User: What chemical problem does this site on an ABM domain-containing protein from leotiomyceta pose?

Advisor: Its helices, strands and loops mix hydrocarbon side chains with charged ones, so a binder must cover greasy surface without stranding polar groups. The structures and binding effects here are model predictions, and experiments might disagree.

User: The target is MSFQVADVDKNLIHGALILTPKPEHIDEICSELSKLAKWIEANEPGTLVFSIAQAHSIKEIGGEGPTTIGVTVVFANQAAAEEHRSSPKLQAFIAKGKEENKLTGPPEIRSLTPSGGFLRKPPQ

The starting binder, our first template, is DDDDDVDPWSILFFLMSALIILNRARQNGGVTPETEAEIRRAAREEGISPRRAAREERRVRRALQ

Predicted complex (target, then binder):
């Protein structure tokens, strides 16, 4: 399935966040985020995008920073964002993170304004 | 400083809450005293100092216009 980002309703709520994990916990955090993402896909139809990726340094151009985890999220509307915020599954995920102390510093979050582009499934 | 020892997951949840609350305010015609109180309550629930919360809120507000 594909949709054009610029064609979507201006009520869409776009966000991006950057997590800075302890290096030994990167894969585990990505795995937990992926489990959360599967639950969100099944249970929060108003969450249109929840995409998780690792951002690596490129040594050849002077990159020496740690690997971070980027999450891109899109909600269909304000009600969908509110549902996500109040989700017991999200709250449990956050609570577990607090107990396990696996991040080295504060996350970054950005609100995104759509400018264009698309999202498409790979061909079968 | 002392604001830097707040748990990163608490900061994440607060930032997400603030972004969502401020977007609701934008859709409803702007930030009101009730909006600010709701954001302050979200910060308190996460154990985030008023100084840190105000700093983070200003960043979110600029992003949302």
């Amino acid at each position: 399935m594909s949709f054009q980002v610029a064609d979507v309703d201006k009520n869409l709520i776009h966000g991006a966040l950057i997590l800075t994990p302890k290096p030994e916990h990167i894969d585990e955090i990505c795995s937990e985020l992926s489990k959360l993402a599967k639950w969100i896909e099944a249970n929060e139809p108003g969450t249109l995008v929840f995409s998780i990726a690792q951002a690596h340094s490129i040594k050849e151009i002077g990159g020496e920073g740690p690997t971070t985890i980027g999450v891109t999220v899109v909600f269909a509307n304000q009600a969908a964002a509110e549902e996500h915020r109040s989700s017991p599954k999200l709250q449990a995920f956050i609570a577990k993170g607090k107990e396990e102390n696996k991040l080295t510093g504060p996350p970054e979050i950005r609100s995104l304004t759509p400018s264009g582009g698309f999202l498409r499934k790979p061909p079968q | 400083d002392d604001d830097d020892d707040v748990d990163p997951w608490s900061i994440l949840f607060f930032l997400m809450s603030a972004l969502i609350i401020l977007n609701r305010a934008r859709q409803n015609g702007g930030v009101t005293p009730e909006t600010e109180a709701e954001i302050r309550r979200a910060a308190r629930e996460e154990g985030i100092s008023p100084r840190r919360a105000a700093r983070e809120e200003r960043r979110v507000r600029r992003a949302l216009q």

One mutant has the replacements F13L, L15I and S17G. The old side chains meet target Leu90, Gln91 and Ile94, target Ile109, and, through a hydrogen bond, target Arg85, respectively. Is it a poorer binder?

Advisor: Yes, it is predicted to be much poorer, with no reliable bound structure. Glycine cannot make that hydrogen bond and tends to weaken helices, though any of the replacements could be responsible.

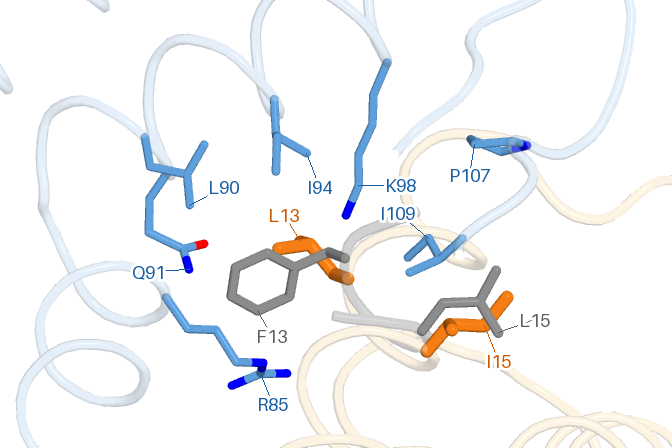
F13L and L15I near target Leu90, Ile94 and Ile109, with old side chains gray, new ones orange and target residues blue. Each close-up shows one of several predicted models, with close polar atoms joined by dashes; the text goes by what most predictions agree on, which may be fewer bonds.

User: Do P8V, A42N and R59E reduce affinity? Binder Pro8 rests on target Leu103 and Gly105, Ala42 grazes target Arg85, and Arg59 lies near the similarly charged target Arg110.

Advisor: Yes, predicted affinity decreases. The placement is uncertain, so contacts cannot explain why, but removing a possible charge repulsion does not rescue this combination.

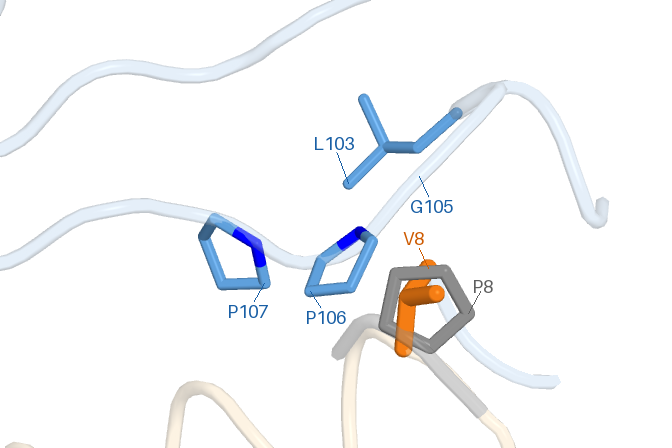
P8V beside target Leu103, Gly105 and Pro107.

User: Which way do L15F and E38G shift affinity? Binder Leu15 touches target Ile109, while Glu38 hardly reaches target Arg85.

Advisor: Sharply downward, in the prediction, and no dependable complex emerges. The ring may crowd the target's strand, or glycine may loosen the binder's second helix.

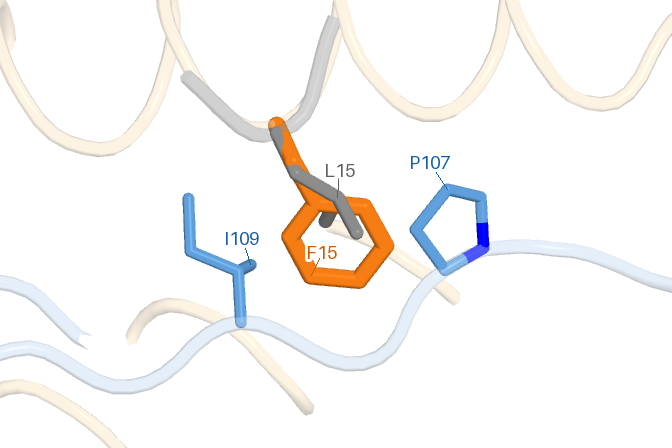
L15F beside target Pro107 and Ile109.

User: L15W, R24P and E38A change those positions plus binder Arg24, which touches target Gln78 and forms a salt bridge with Glu82. How does binding move?

Advisor: Computed binding deteriorates greatly, again without a trustworthy structure. Proline gives up the charge and disrupts helices, while tryptophan may be too bulky.

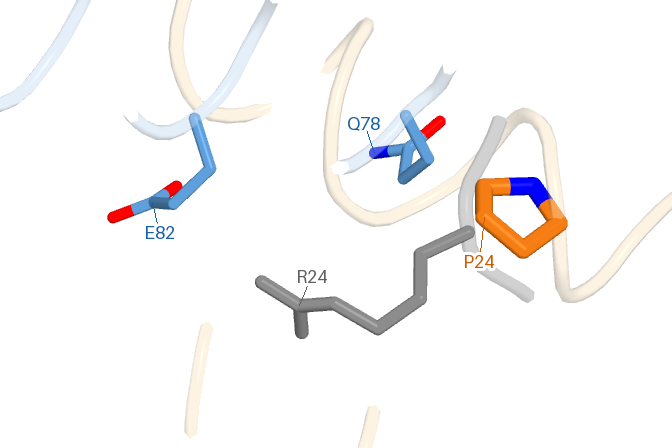
R24P beside target Gln78 and Glu82.

User: Is the I11S, L19M, Q27T mutant a poorer binder? Binder Ile11 lies on target Pro106 and Pro107, Leu19 on target Ile109 and Ser111, and Gln27 brushes target Asn11 and Gln78.

Advisor: No, it is predicted to be about equivalent, so the template stays. Ser11 only grazes target Pro107, Thr27 has no lasting contact, and Met19 adds target Arg110. These positions seem tolerant, unless gains and losses cancel.

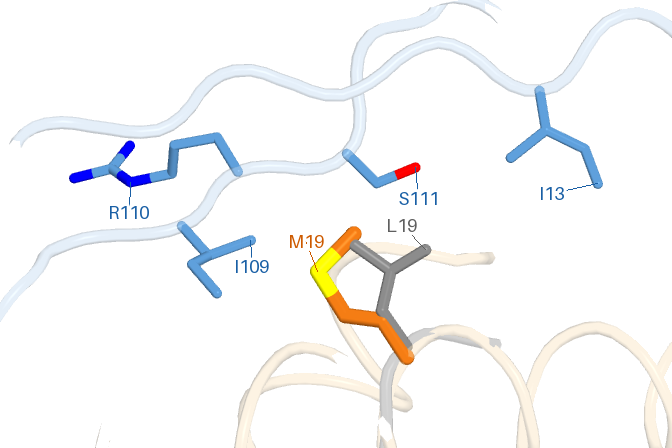
L19M beside target Ile109, Arg110 and Ser111.

User: Do L12S and R52L reduce affinity? Binder Leu12 sits against target Leu17 and Pro107, and Arg52 skims target Pro106.

Advisor: Yes, modelled affinity falls, and the binder's position becomes uncertain. Small, polar serine plausibly covers that greasy patch poorly, although R52L may contribute.

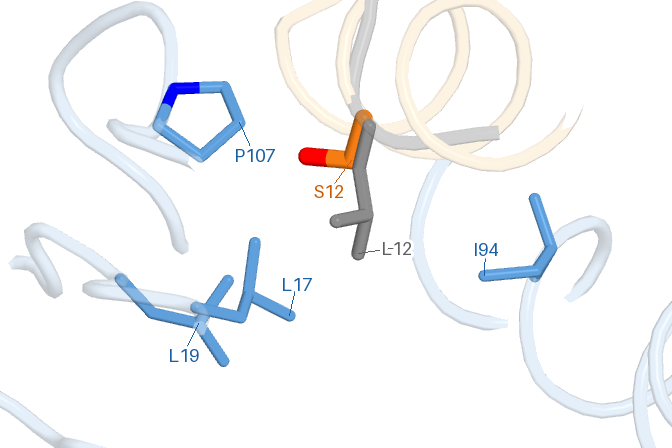
L12S beside target Leu17 and Pro107.

User: Predict the direction for D7N, P8K and L12V. Binder Asp7 touches target Lys98, Pro8 target Leu103 and Gly105, and Leu12 target Leu17 and Pro107.

Advisor: Upward; affinity likely rises, and this becomes the template. Asn7 hydrogen-bonds to the backbone of target Lys98, Lys8 additionally reaches target Thr104 and Pro107, and Val12 keeps leucine's partners. Binder Trp9 trades its hydrogen bond with target Gly97 for contact with target Leu19. A better fit along the target's loop may explain the gain.

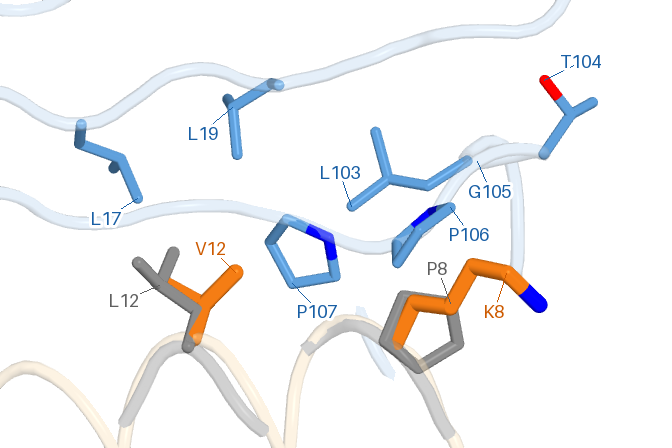
P8K and L12V beside target Leu17, Leu103, Thr104 and Pro107.

User: How does binding change with N7E, V12L and I20L? Binder Asn7 and Val12 sit as just described, and Ile20 contacts target Gln78, Ala81, Glu82 and Arg85.

Advisor: It is predicted to deteriorate severely. Both leucines keep their predecessors' partners, but Glu7 loses the backbone hydrogen bond and scarcely meets target Lys98. That loss may matter, though the contacts hardly account for so large a drop.

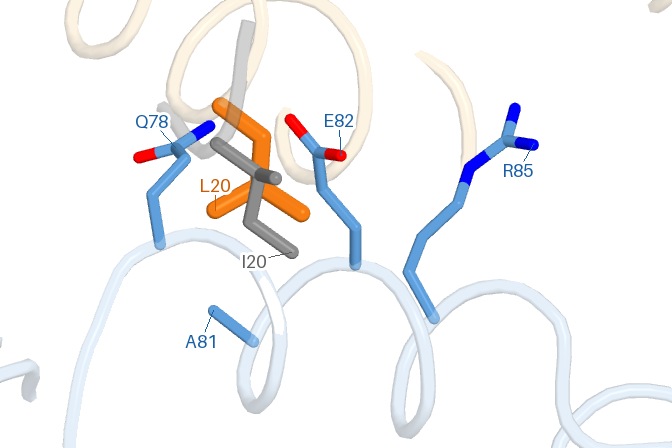
I20L beside target Gln78, Ala81, Glu82 and Arg85.

User: Is the R24L, A42K mutant a poorer binder? Binder Arg24 pairs with target Glu82, and Ala42 grazes target Arg85.

Advisor: Yes, far poorer by prediction, with no credible placement. Leucine cannot form the salt bridge, and lysine may bring unwelcome positive charge toward target Arg85.

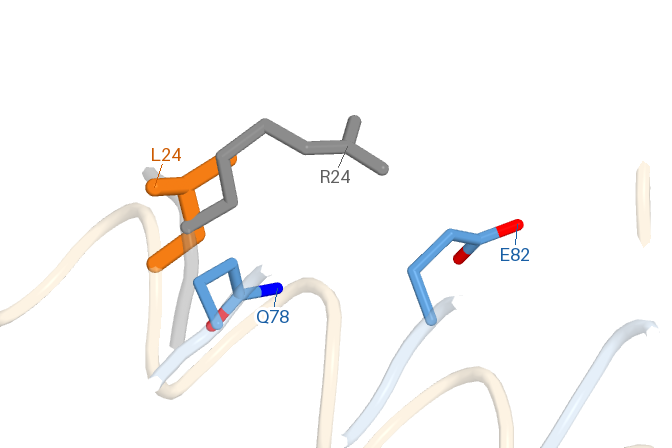
R24L beside target Gln78 and Glu82.

User: Do K8L and A42V reduce affinity? Binder Lys8 runs along target Leu103, Thr104, Gly105 and Pro107, and Ala42 is at the fringe of target Arg85.

Advisor: No, predicted affinity increases, making this the template. Leu8 keeps those partners except Pro107, and Val42 stays peripheral. Binder Ile21 now touches target Arg85, binder Glu38 forms a salt bridge with it, and binder Trp9 regains its hydrogen bond. The benefit may therefore be partly indirect.

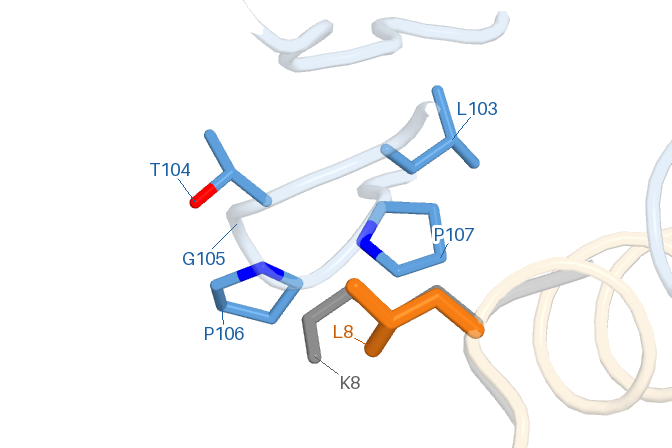
K8L beside target Leu103, Thr104 and Gly105.

User: Which way do F13N and L64A shift affinity? Binder Phe13 now leans on target Arg85 and Ile94, and Leu64 on target Ser111.

Advisor: Neither way; affinity is likely about unchanged, and the template stands. Asn13 still touches target Ile94 and hydrogen-bonds to Gln91, while Ala64 nearly loses contact. The polar bond may make up for the missing ring.

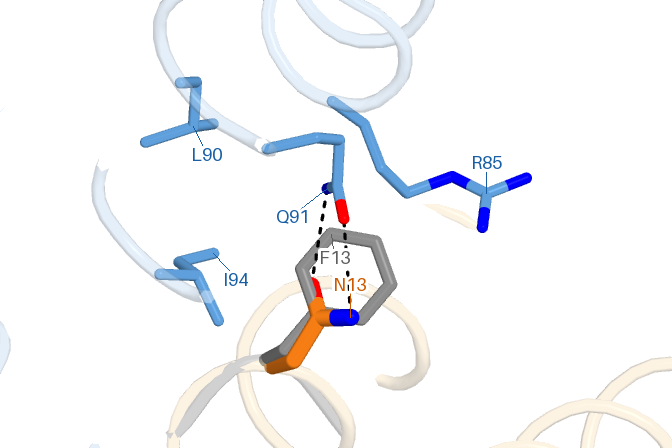
F13N beside target Arg85, Gln91 and Ile94.

User: What happens to binding with I11S, M16W and I21Y? Binder Ile11 touches target Pro107, Met16 target Arg85 and Leu90, and Ile21 target Arg85.

Advisor: Modelled binding deteriorates greatly. Ser11 still meets target Pro107 and Tyr21 hydrogen-bonds to target Arg85, but Trp16 turns to target Gly15, Val73 and Ile109, and binder Glu38 loses its salt bridge. Since I11S was tolerated earlier, the bulky rings are likelier causes.

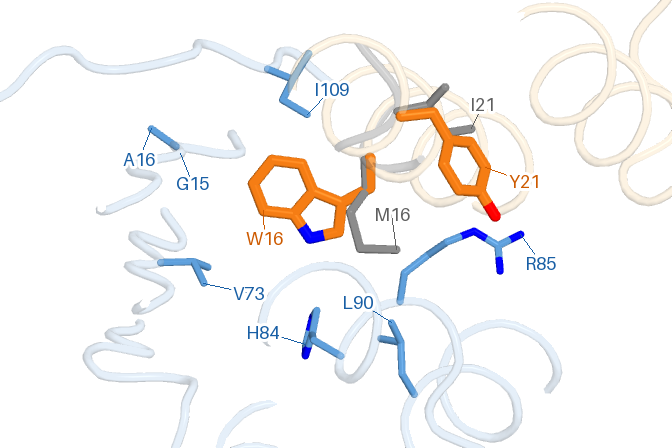
M16W and I21Y among target Val73, Arg85, Leu90 and Ile109.

User: Is the F13N, A18L, L19Y mutant a poorer binder? Binder Phe13 meets target Arg85 and Ile94, Ala18 has no regular partner, and Leu19 meets target Ile109 and Ser111.

Advisor: No, it is predicted to bind better and becomes the template. Asn13 again bonds to target Gln91, and Leu18 stays clear of the target. Tyr19 hydrogen-bonds to the backbone of target Ile109 and adds contact with Arg110. Tyrosine may help by satisfying a strand's polar backbone, but its effect is not isolated.

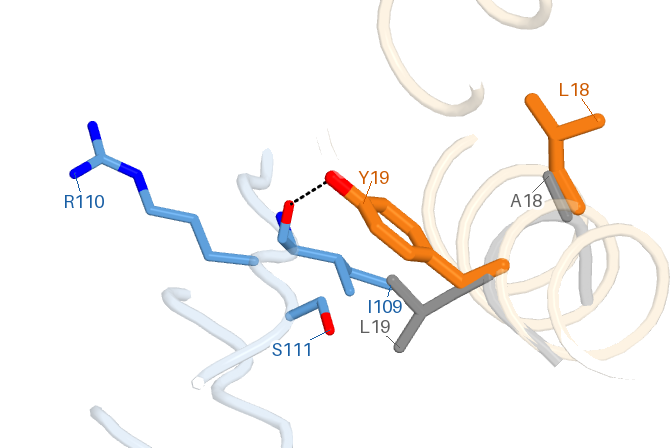
L19Y and A18L near target Ile109, Arg110 and Ser111.

User: Do I11A, R24E and E46F reduce affinity? Binder Ile11 touches target Pro107, while Arg24 and Glu46 form salt bridges with target Glu82 and Lys98, respectively.

Advisor: Yes, computed affinity drops steeply, and no bound arrangement is convincing. Neither salt bridge can survive, and Glu24 would probably repel target Glu82.

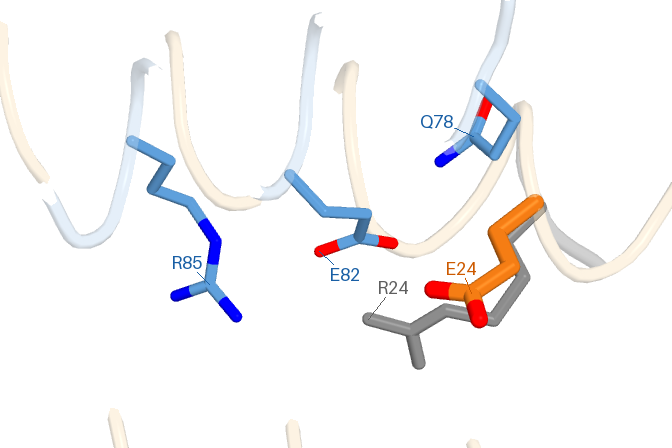
R24E, with the mutant laid onto the template's pose, beside target Gln78, Glu82 and Arg85.

User: Predict the direction for L8Q and Y19N. Binder Leu8 covers target Leu103 through Gly105, and Tyr19 target Ile109 through Ser111.

Advisor: Neither; affinity likely holds about steady, and the template is kept. Gln8 touches target Leu103, Gly105 and Pro107, while Asn19 retains only target Ser111. Binder Asn7 gains a hydrogen bond to target Asn101, perhaps compensating. Neither leucine nor tyrosine appears indispensable here.

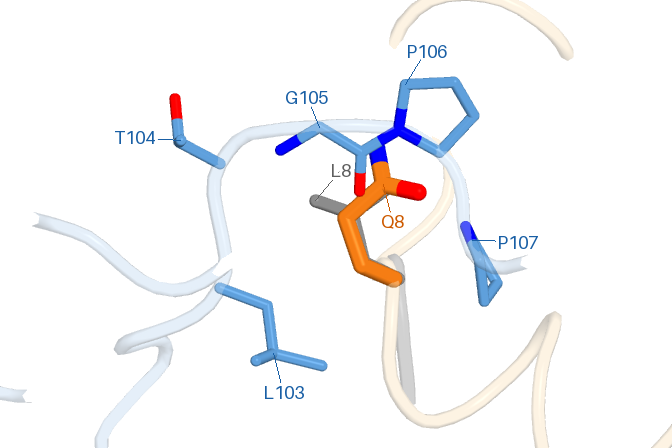
L8Q beside target Leu103, Gly105 and Pro107.

User: How does binding move with L8M, V12I and E38D? Binder Leu8 lies on that same loop, Val12 on target Leu17 and Pro107, and Glu38 pairs with target Arg85.

Advisor: Downward; predicted binding deteriorates. Met8 adds target Pro107 and Ile12 adds target Ile109, but Asp38 loses the salt bridge and binder Ile21 leaves target Arg85. Aspartate is probably too short, though crowding at position 12 is also possible.

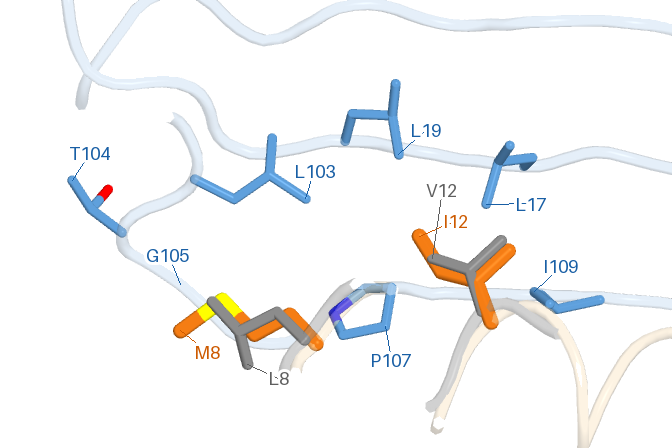
L8M and V12I beside target Leu17, Leu103, Pro107 and Ile109.

User: Which design is best overall?

Advisor: The one carrying D7N, P8L, L12V, F13N, A18L, L19Y and A42V, with a confidently modelled interface and far better predicted binding than the start.

Its sequence is DDDDDVNLWSIVNFLMSLYIILNRARQNGGVTPETEAEIRRVAREEGISPRRAAREERRVRRALQ

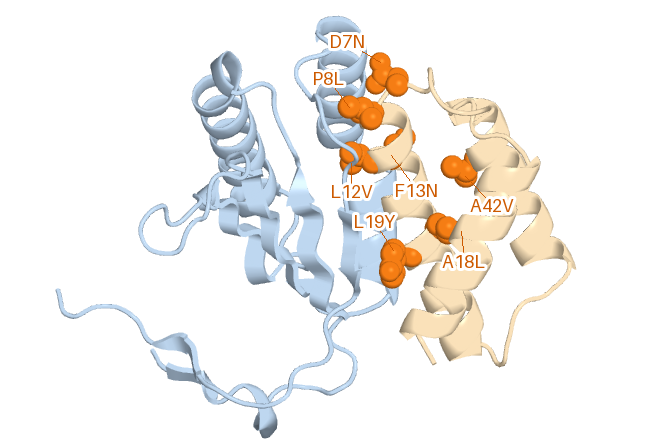
The final complex, with the target pale blue, the binder pale orange and side chains that differ from the start as orange spheres.

User: What does this target want from a binder?

Advisor: The predictions favor a helix with a hydrophobic face and polar anchors, although no replacement is tested alone. Binder Trp9, never varied, lies among target Phe93, Ile94 and Leu103. Beside it, they favor modest nonpolar side chains: Val12 against target Leu17 and Pro107, Leu15 against Ile109, and Met16 and Ile20 around Arg85.

Binder Asn7 and Ser17 supply hydrogen bonds to target Lys98 and Arg85. Binder Arg24, Glu38 and Glu46 offer long, opposite charges to target Glu82, Arg85 and Lys98. Binder positions 8, 11, 13 and 19 are more forgiving, with leucine, isoleucine, asparagine and tyrosine in the best design.

The predictions argue against large rings at binder positions 15 and 16, serine at 12, glycine within the helices and shortening Glu38. Every mutant that replaces Leu15 or Arg24 is predicted to bind far worse.